The target is 30S ribosomal protein S16 from the Microgenomates group, and the starting design is a 124-residue nanobody.

Target: MLTIRLTPIGKKHQRHYRIVVMPARSKLTGIPIATLGTPDKYDAKALADWITKGAQPSLKIREICKIS

Starting nanobody: QVKLEESGGGSVQTGGSLRLTCAASGRTDDTYSMGWFRQAPGKEREFVSGISRDGRSIGYADSVKGRFTISRDNAKNTVDLQMNSLKPEDTAIYYCAATTLYRDGGKTVLDHYWGQGTQVTVSS

Folding the sequences together gives this model.
């Protein structure tokens, strides 16, 4: 099963967050299957495609993207 | 705003078939995809199947692959789920869901809508 979640990138003092698609139970530092952008600027069409195919958005992603 | 109405639920015996229909109404022009989720008592709602408006993105949960078929009729704004070889484990409330995409202020915005659900019961 695939999930959509936030993952940190960058150095400890310059962390940024990306919206990524990853296998369930993957560690946050694993290599993502896809990268959809940042919370402020993400590819909504690609996000909709992954959701259509069964990727499960995390609670945080649902809040950021206003998915109920 | 999109309104979703499910129909076709009911009771069948193991091995039986049912066909669910979801009709979308309201502002359906922005609907990117539609699909089905289900929730059994005491369990979380889970993905069953989804299909994009153009039919190019289709998904099935592993537990239903080969048994369920999703199809879309864009002229009627409906999505059907043909459920074959039903098992007691398929017993749940089945919810239609829609994902909409629309342009707002130069941005593409994603919204998600739910129907009220239809009961499917599969007896031994």
């Amino acid at each position: 099963m695939l999930t959509i979640r936030l993952t940190p990138i960058g150095k400890k003092h310059q962390r940024h967050y990306r919206i990524v698609v990853m296998p369930a139970r993957s560690k946050l530092t694993g290599i993502p299957i896809a990268t959809l952008g940042t919370p402020d600027k993400y590819d909504a069409k690609a996000l909709a495609d992954w959701i259509t195919k069964g990727a499960q958005p995390s609670l945080k992603i649902r809040e950021i993207c206003k998915i109920s | 705003q999109v309104k979703l109405e499910e129909s076709g639920g009911g009771s069948v015996q193991t091995g039986g078939s049912l066909r669910l229909t979801c009709a979308a109404s309201g502002r359906t022009d922005d609907t990117y995809s539609m699909g089905w989720f289900r929730q059994a008592p005491g369990k979380e709602r889970e993905f069953v199947s989804g299909i994009s408006r153009d039919g190019r993105s289709i998904g099935y949960a592993d537990s239903v692959k080969g048994r369920f078929t999703i199809s879309r009729d864009n002229a009627k704004n409906t999505v059907d789920l043909q459920m074959n070889s039903l098992k007691p484990e398929d017993t749940a409330i089945y919810y239609c869901a829609a994902t909409t995409l629309y342009r707002d202020g130069g941005k593409t915005v994603l919204d998600h809508y739910w129907g009220q659900g239809t009961q499917v019961t599969v007896s031994s």

Residues are numbered sequentially along each chain, without an antibody numbering scheme. All structures and outcomes here come from a prediction model, and real binding may differ.

The nanobody sits against a helical stretch of the target, from A44 to K53. Its CDR1 residues Y32 and S33 hydrogen-bond to target D49 and T52 respectively, while S57 in CDR2 also bonds to D49 and framework F47 covers target T52, K53 and G54. From CDR3, T99, L101, T108 and L110 gather around target A44 and A48. Binder H112 and W114 reach the target's tail at I67 and S68.

Each mutant is compared with the parent sequence, meaning the best design so far. All replacements are in the nanobody.

## Arginine at 32

Problem: What does Y32→R do in CDR1?

Solution: The modelled interface deteriorates sharply. Tyrosine lies against target K45, A48 and D49 and hydrogen-bonds to D49, whereas the arginine mutant cannot be placed reliably. Arginine could in principle pair with D49, but that apparently cannot make up for the ring.

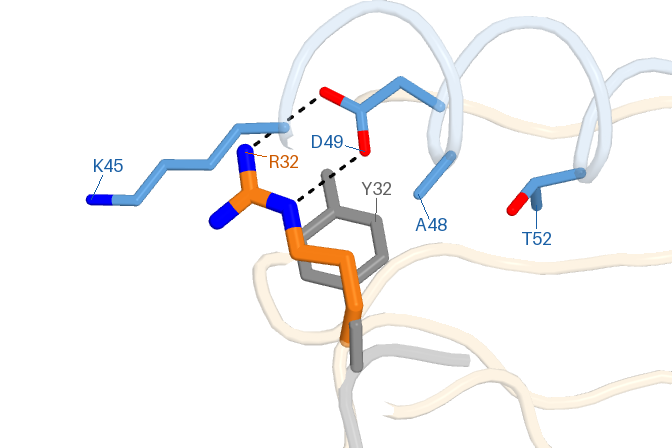
Y32→R beside target K45, A48, D49 and T52, with the old side chain gray, the new one orange and target residues blue. The close-ups each come from a single predicted structure, whose polar contacts are dashed; some don't hold up in repeat predictions, and the text doesn't count them.

## Leucine at 32, lysine at 50

Problem: How does Y32→L + G50→K fare?

Solution: The pair is expected to hurt badly, and no dependable binding mode emerges. Leucine cannot supply tyrosine's hydrogen bond, and lysine adds bulk where CDR2's glycine only grazes target T52. Either could be responsible.

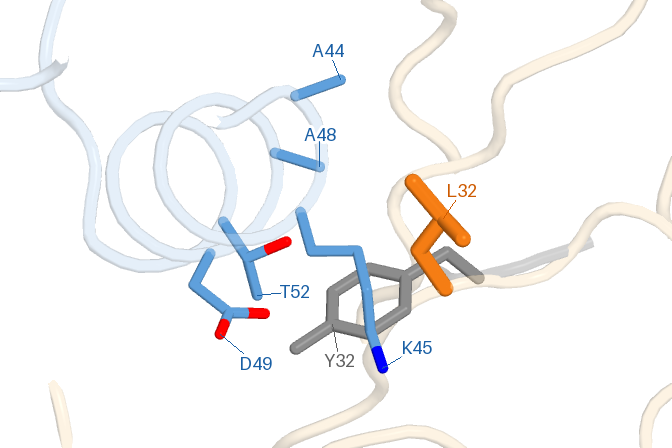
Y32→L near target A44, K45, A48, D49 and T52.

## Isoleucine at 32

Problem: What happens with Y32→I?

Solution: The modelled interface deteriorates. Isoleucine keeps target A48 but gives up K45 and D49, and binder T99 and L101 lose A48 too. The tyrosine may therefore help seat CDR3.

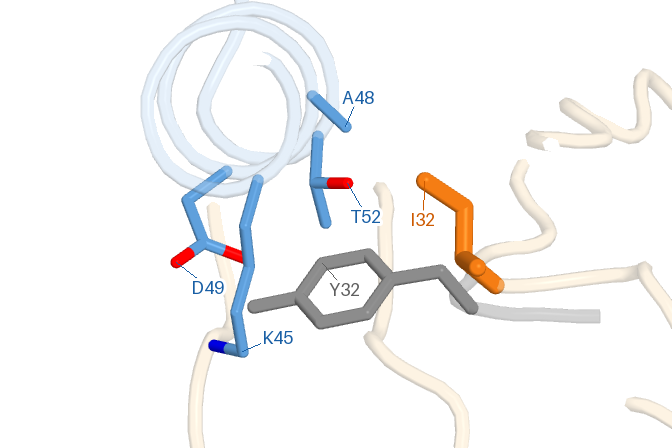
Y32→I with target K45, A48, D49 and T52.

## Isoleucine at 31

Problem: What about T31→I, one position earlier?

Solution: The modelled interface improves, and T31→I joins the parent sequence. Neither side chain makes lasting contact with the target, so the contacts leave this gain unexplained.

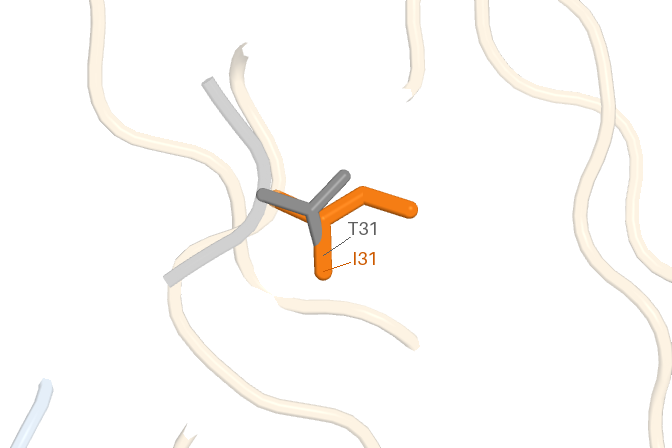
T31→I, with no target residue close enough to draw.

## Isoleucine at 31 and 32

Problem: How does Y32→I behave in the new parent sequence?

Solution: It is expected to hurt severely. Again only target A48 remains within its reach, and binder T99 and L101 slip off that alanine. The neighbouring I31 offers no rescue.

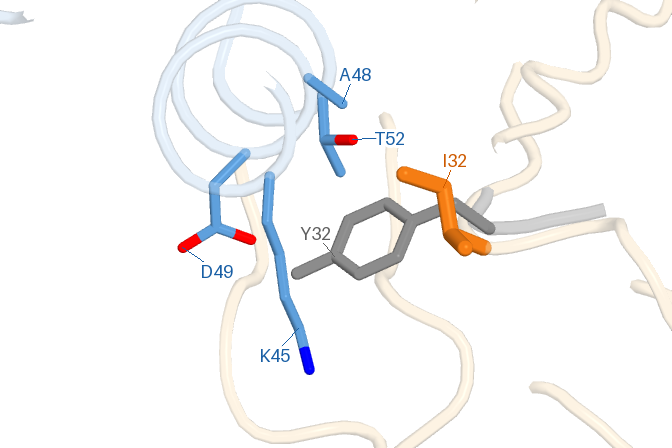
Y32→I among target K45, A48, D49 and T52.

## Threonine at 57

Problem: What follows from S57→T in CDR2?

Solution: The modelled interface is essentially unchanged, so serine stays. Threonine preserves the hydrogen bond to target D49 and the contact with K53. Having an extra methyl, it also rests against D49 and T52, to no evident benefit.

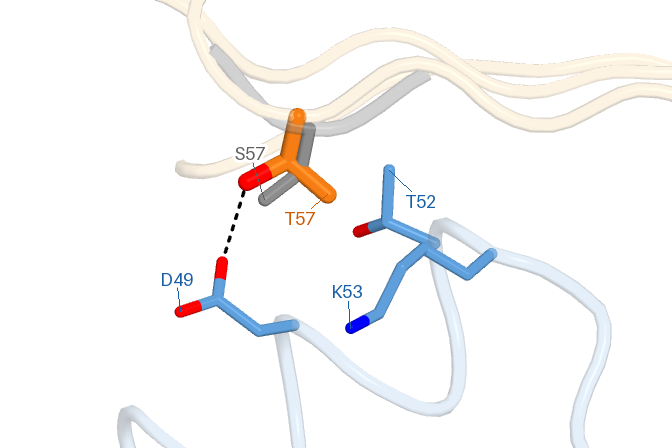
S57→T next to target D49, T52 and K53.

## Lysine at 111

Problem: Does the charge reversal D111→K in CDR3 matter?

Solution: It is expected to make little difference and is not kept. Aspartate skims target K66, and lysine skims S68 instead. The position is probably too peripheral for its charge to count.

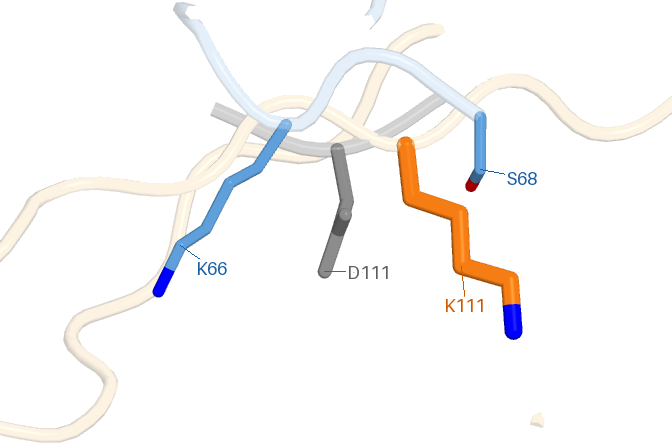
D111→K near target K66 and S68.

## Histidine at 32, aspartate at 112

Problem: What comes of Y32→H + H112→D?

Solution: The modelled interface deteriorates greatly, leaving the nanobody's placement uncertain. Histidine is a shorter substitute for the tyrosine that reaches target D49. In CDR3, aspartate puts a charge where H112 leans on the hydrophobic target I67. Their effects cannot be separated.

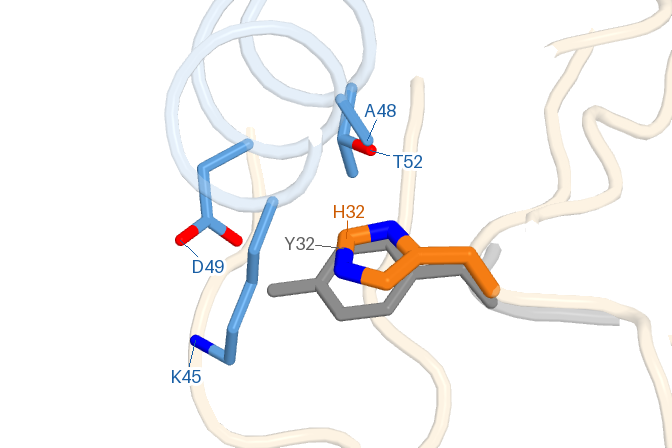
Y32→H laid onto the earlier design's pose, with target K45, A48, D49 and T52.

## Threonine at 52, serine at 110

Problem: How does the nanobody respond to S52→T + L110→S?

Solution: Together they are expected to hurt a great deal, and no convincing complex forms. Binder S52 in CDR2 only brushes target T52, while L110 nestles against target L47, A48 and I67. Losing that hydrophobic contact is the likelier cause, though it is not tested alone.

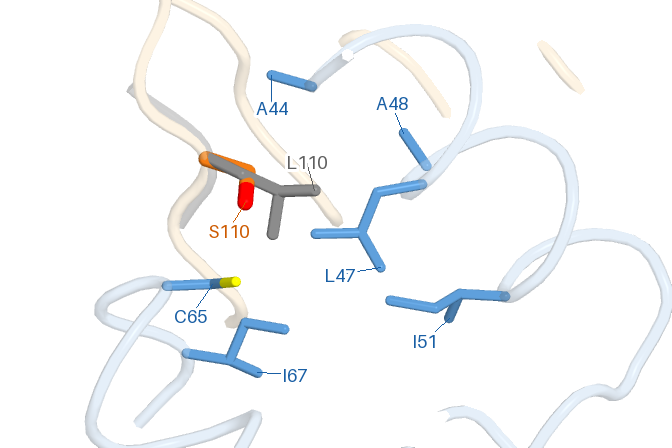
L110→S facing target A44, L47, A48, I51, C65 and I67.

## Glutamate at 32, alanine at 52

Problem: What is the effect of Y32→E + S52→A?

Solution: The modelled interface deteriorates steeply, with no trustworthy arrangement to inspect. Glutamate removes the ring and could repel target D49. Alanine removes a hydroxyl at the margin of target T52, and its share is unknown.

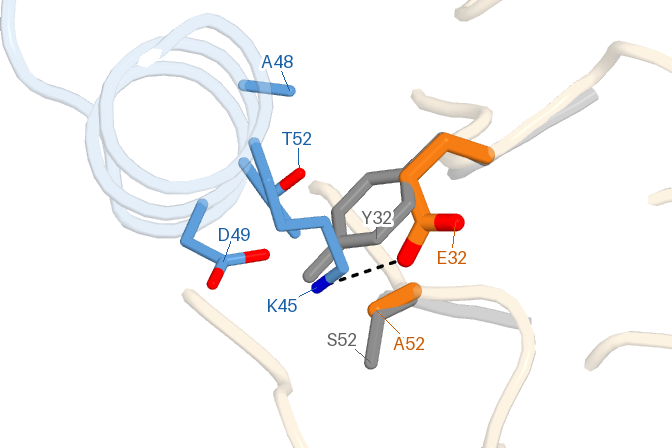
Y32→E + S52→A with target K45, A48, D49 and T52.

## Valine at 101

Problem: What does L101→V change in CDR3?

Solution: It is expected to hurt. Leucine spans target A44, K45 and A48, whereas valine hardly reaches A48, and binder T99 loses that alanine as well. Small target side chains like these seem to need a longer partner.

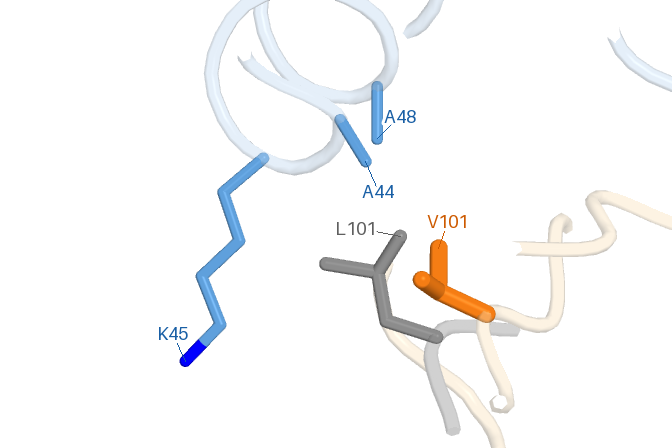
L101→V opposite target A44, K45 and A48.

## Isoleucine at 57

Problem: How does S57→I compare?

Solution: The modelled interface holds about level, and the parent sequence stands. Isoleucine gives up the hydrogen bond to target D49 but lies against D49, T52 and K53. The bond is either dispensable or offset by broader contact.

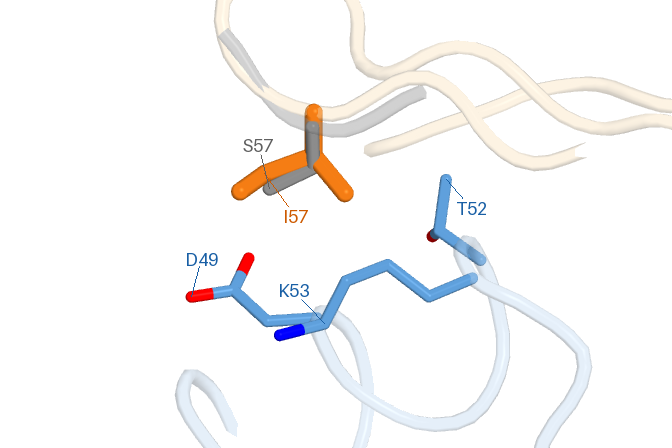
S57→I alongside target D49, T52 and K53.

## Arginine at 110

Problem: What results from L110→R?

Solution: The modelled interface deteriorates dramatically, and the mutant finds no reliable position. Leucine's partners, target L47, A48 and I67, are all nonpolar and would plausibly accommodate a charged group poorly.

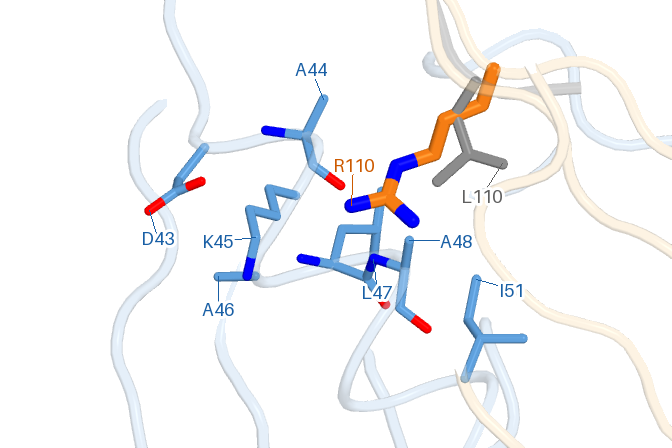
L110→R laid onto the earlier design's pose, near target A44, L47, A48 and I51.

## Lysine at 57

Problem: Where does S57→K lead?

Solution: It is expected to hurt, even though lysine forms a salt bridge with target D49. Serine's contact with target K53 disappears, and binder T99 comes away from A48. Since threonine and isoleucine are tolerated, lysine's length, or its charge near K53, may be the trouble.

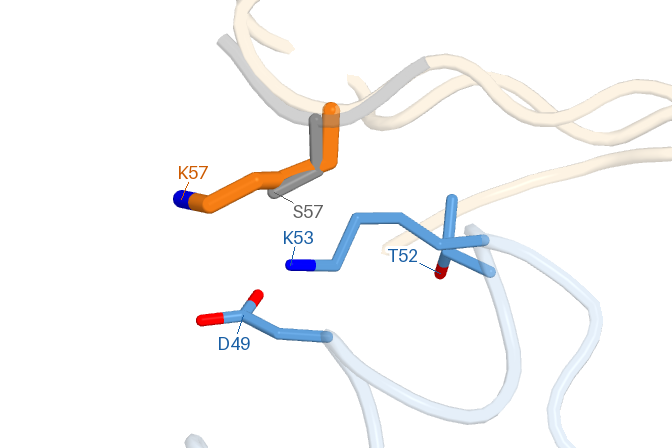
S57→K with target D49, T52 and K53.

## Isoleucine at 59

Problem: What happens in CDR2 with G59→I?

Solution: It is expected to hurt heavily, and the docking becomes uncertain. Glycine passes lightly by target T52 and K53. A branched side chain may not fit there, or may disturb the nanobody's own backbone.

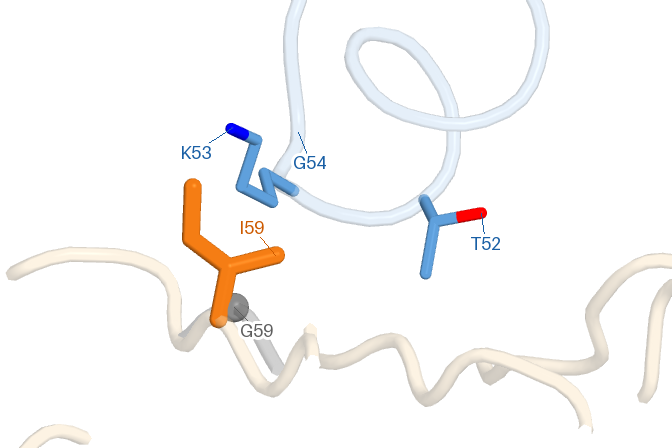
G59→I laid onto the earlier design's pose, by target T52, K53 and G54.

## Valine at 101, tryptophan at 110

Problem: How does L101→V + L110→W turn out?

Solution: The modelled interface deteriorates. Tryptophan keeps target L47, A48 and I67 and adds A44 and I51, but valine loses steady contact altogether. Binder T99 leaves A48, and S57 shifts its packing from target K53 to D49. L101→V is unfavorable alone, so tryptophan need not be at fault.

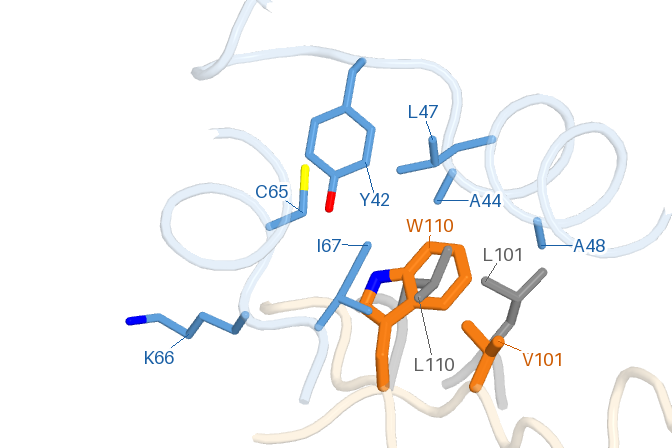
L101→V + L110→W around target A44, L47, A48 and I67.

## Isoleucine at 99, aspartate at 106

Problem: What does T99→I + G106→D do in CDR3?

Solution: The pair is expected to help, and both replacements enter the parent sequence. Isoleucine retains threonine's contact with target A48 and extends to I51, while position 106 has no lasting target contact before or after. Added hydrophobic contact is a plausible reason, but neither replacement is tested alone.

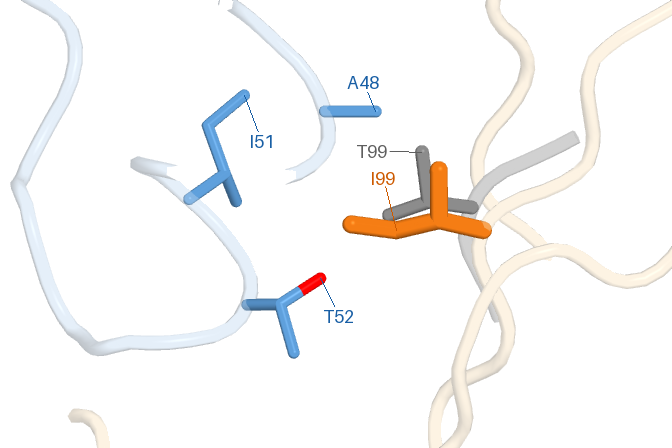
T99→I with target A48, I51 and T52.

## Threonine at 112

Problem: What is the outcome of H112→T?

Solution: The modelled interface improves, and the replacement is kept. Histidine rests on target I67, whereas threonine hydrogen-bonds to S68, including its backbone. Binder L110 also lets go of I67, so the polar attachment appears to outweigh the lost packing.

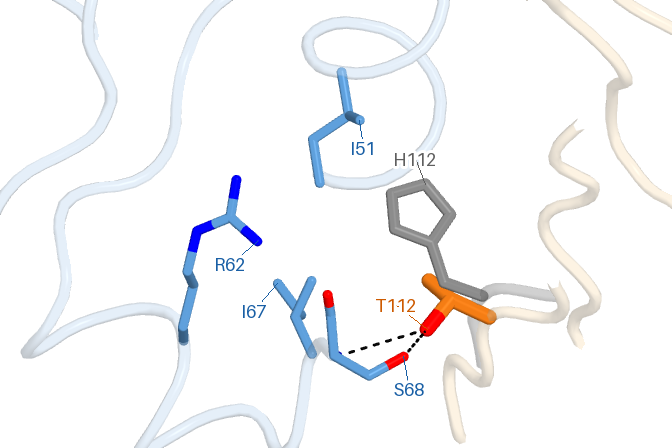
H112→T near target I51, R62, I67 and S68.

## What this target wants

The best design carries T31→I + T99→I + G106→D + H112→T. Its modelled interface is confidently placed and greatly improved over the start.

Final nanobody: QVKLEESGGGSVQTGGSLRLTCAASGRTDDIYSMGWFRQAPGKEREFVSGISRDGRSIGYADSVKGRFTISRDNAKNTVDLQMNSLKPEDTAIYYCAAITLYRDGDKTVLDTYWGQGTQVTVSS

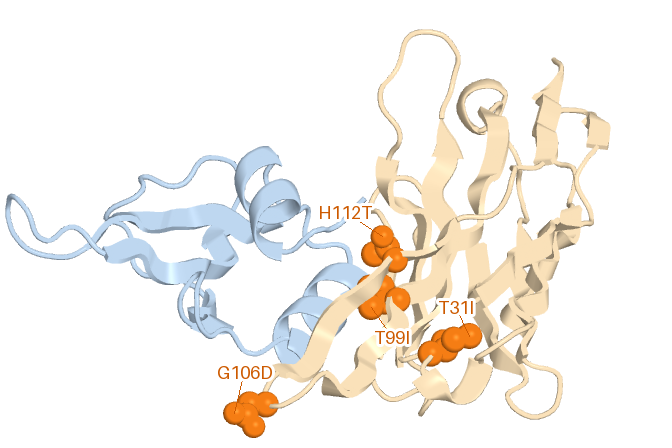
The whole final complex, with the target pale blue, the binder pale orange and side chains that differ from the start as orange spheres.

The predictions favor hydrophobic cover for the target helix around A44, L47, A48 and I51, supplied by binder L101, L110 and I99. They favor tyrosine at binder position 32, whose ring lies along the helix while its hydroxyl can bond to target D49. At 112, they prefer a small hydroxyl-bearing side chain directed toward target S68. Binder S33, F47, T108 and W114 keep their contacts, though no mutant tests them.

Binder position 57 accepts serine, threonine or isoleucine, and 111 accepts either charge. I31 and D106 come along without steady target contacts. The predictions argue against replacing Y32, shortening L101, putting arginine at 110, adding bulk at G59, or using lysine at 57, even with its salt bridge.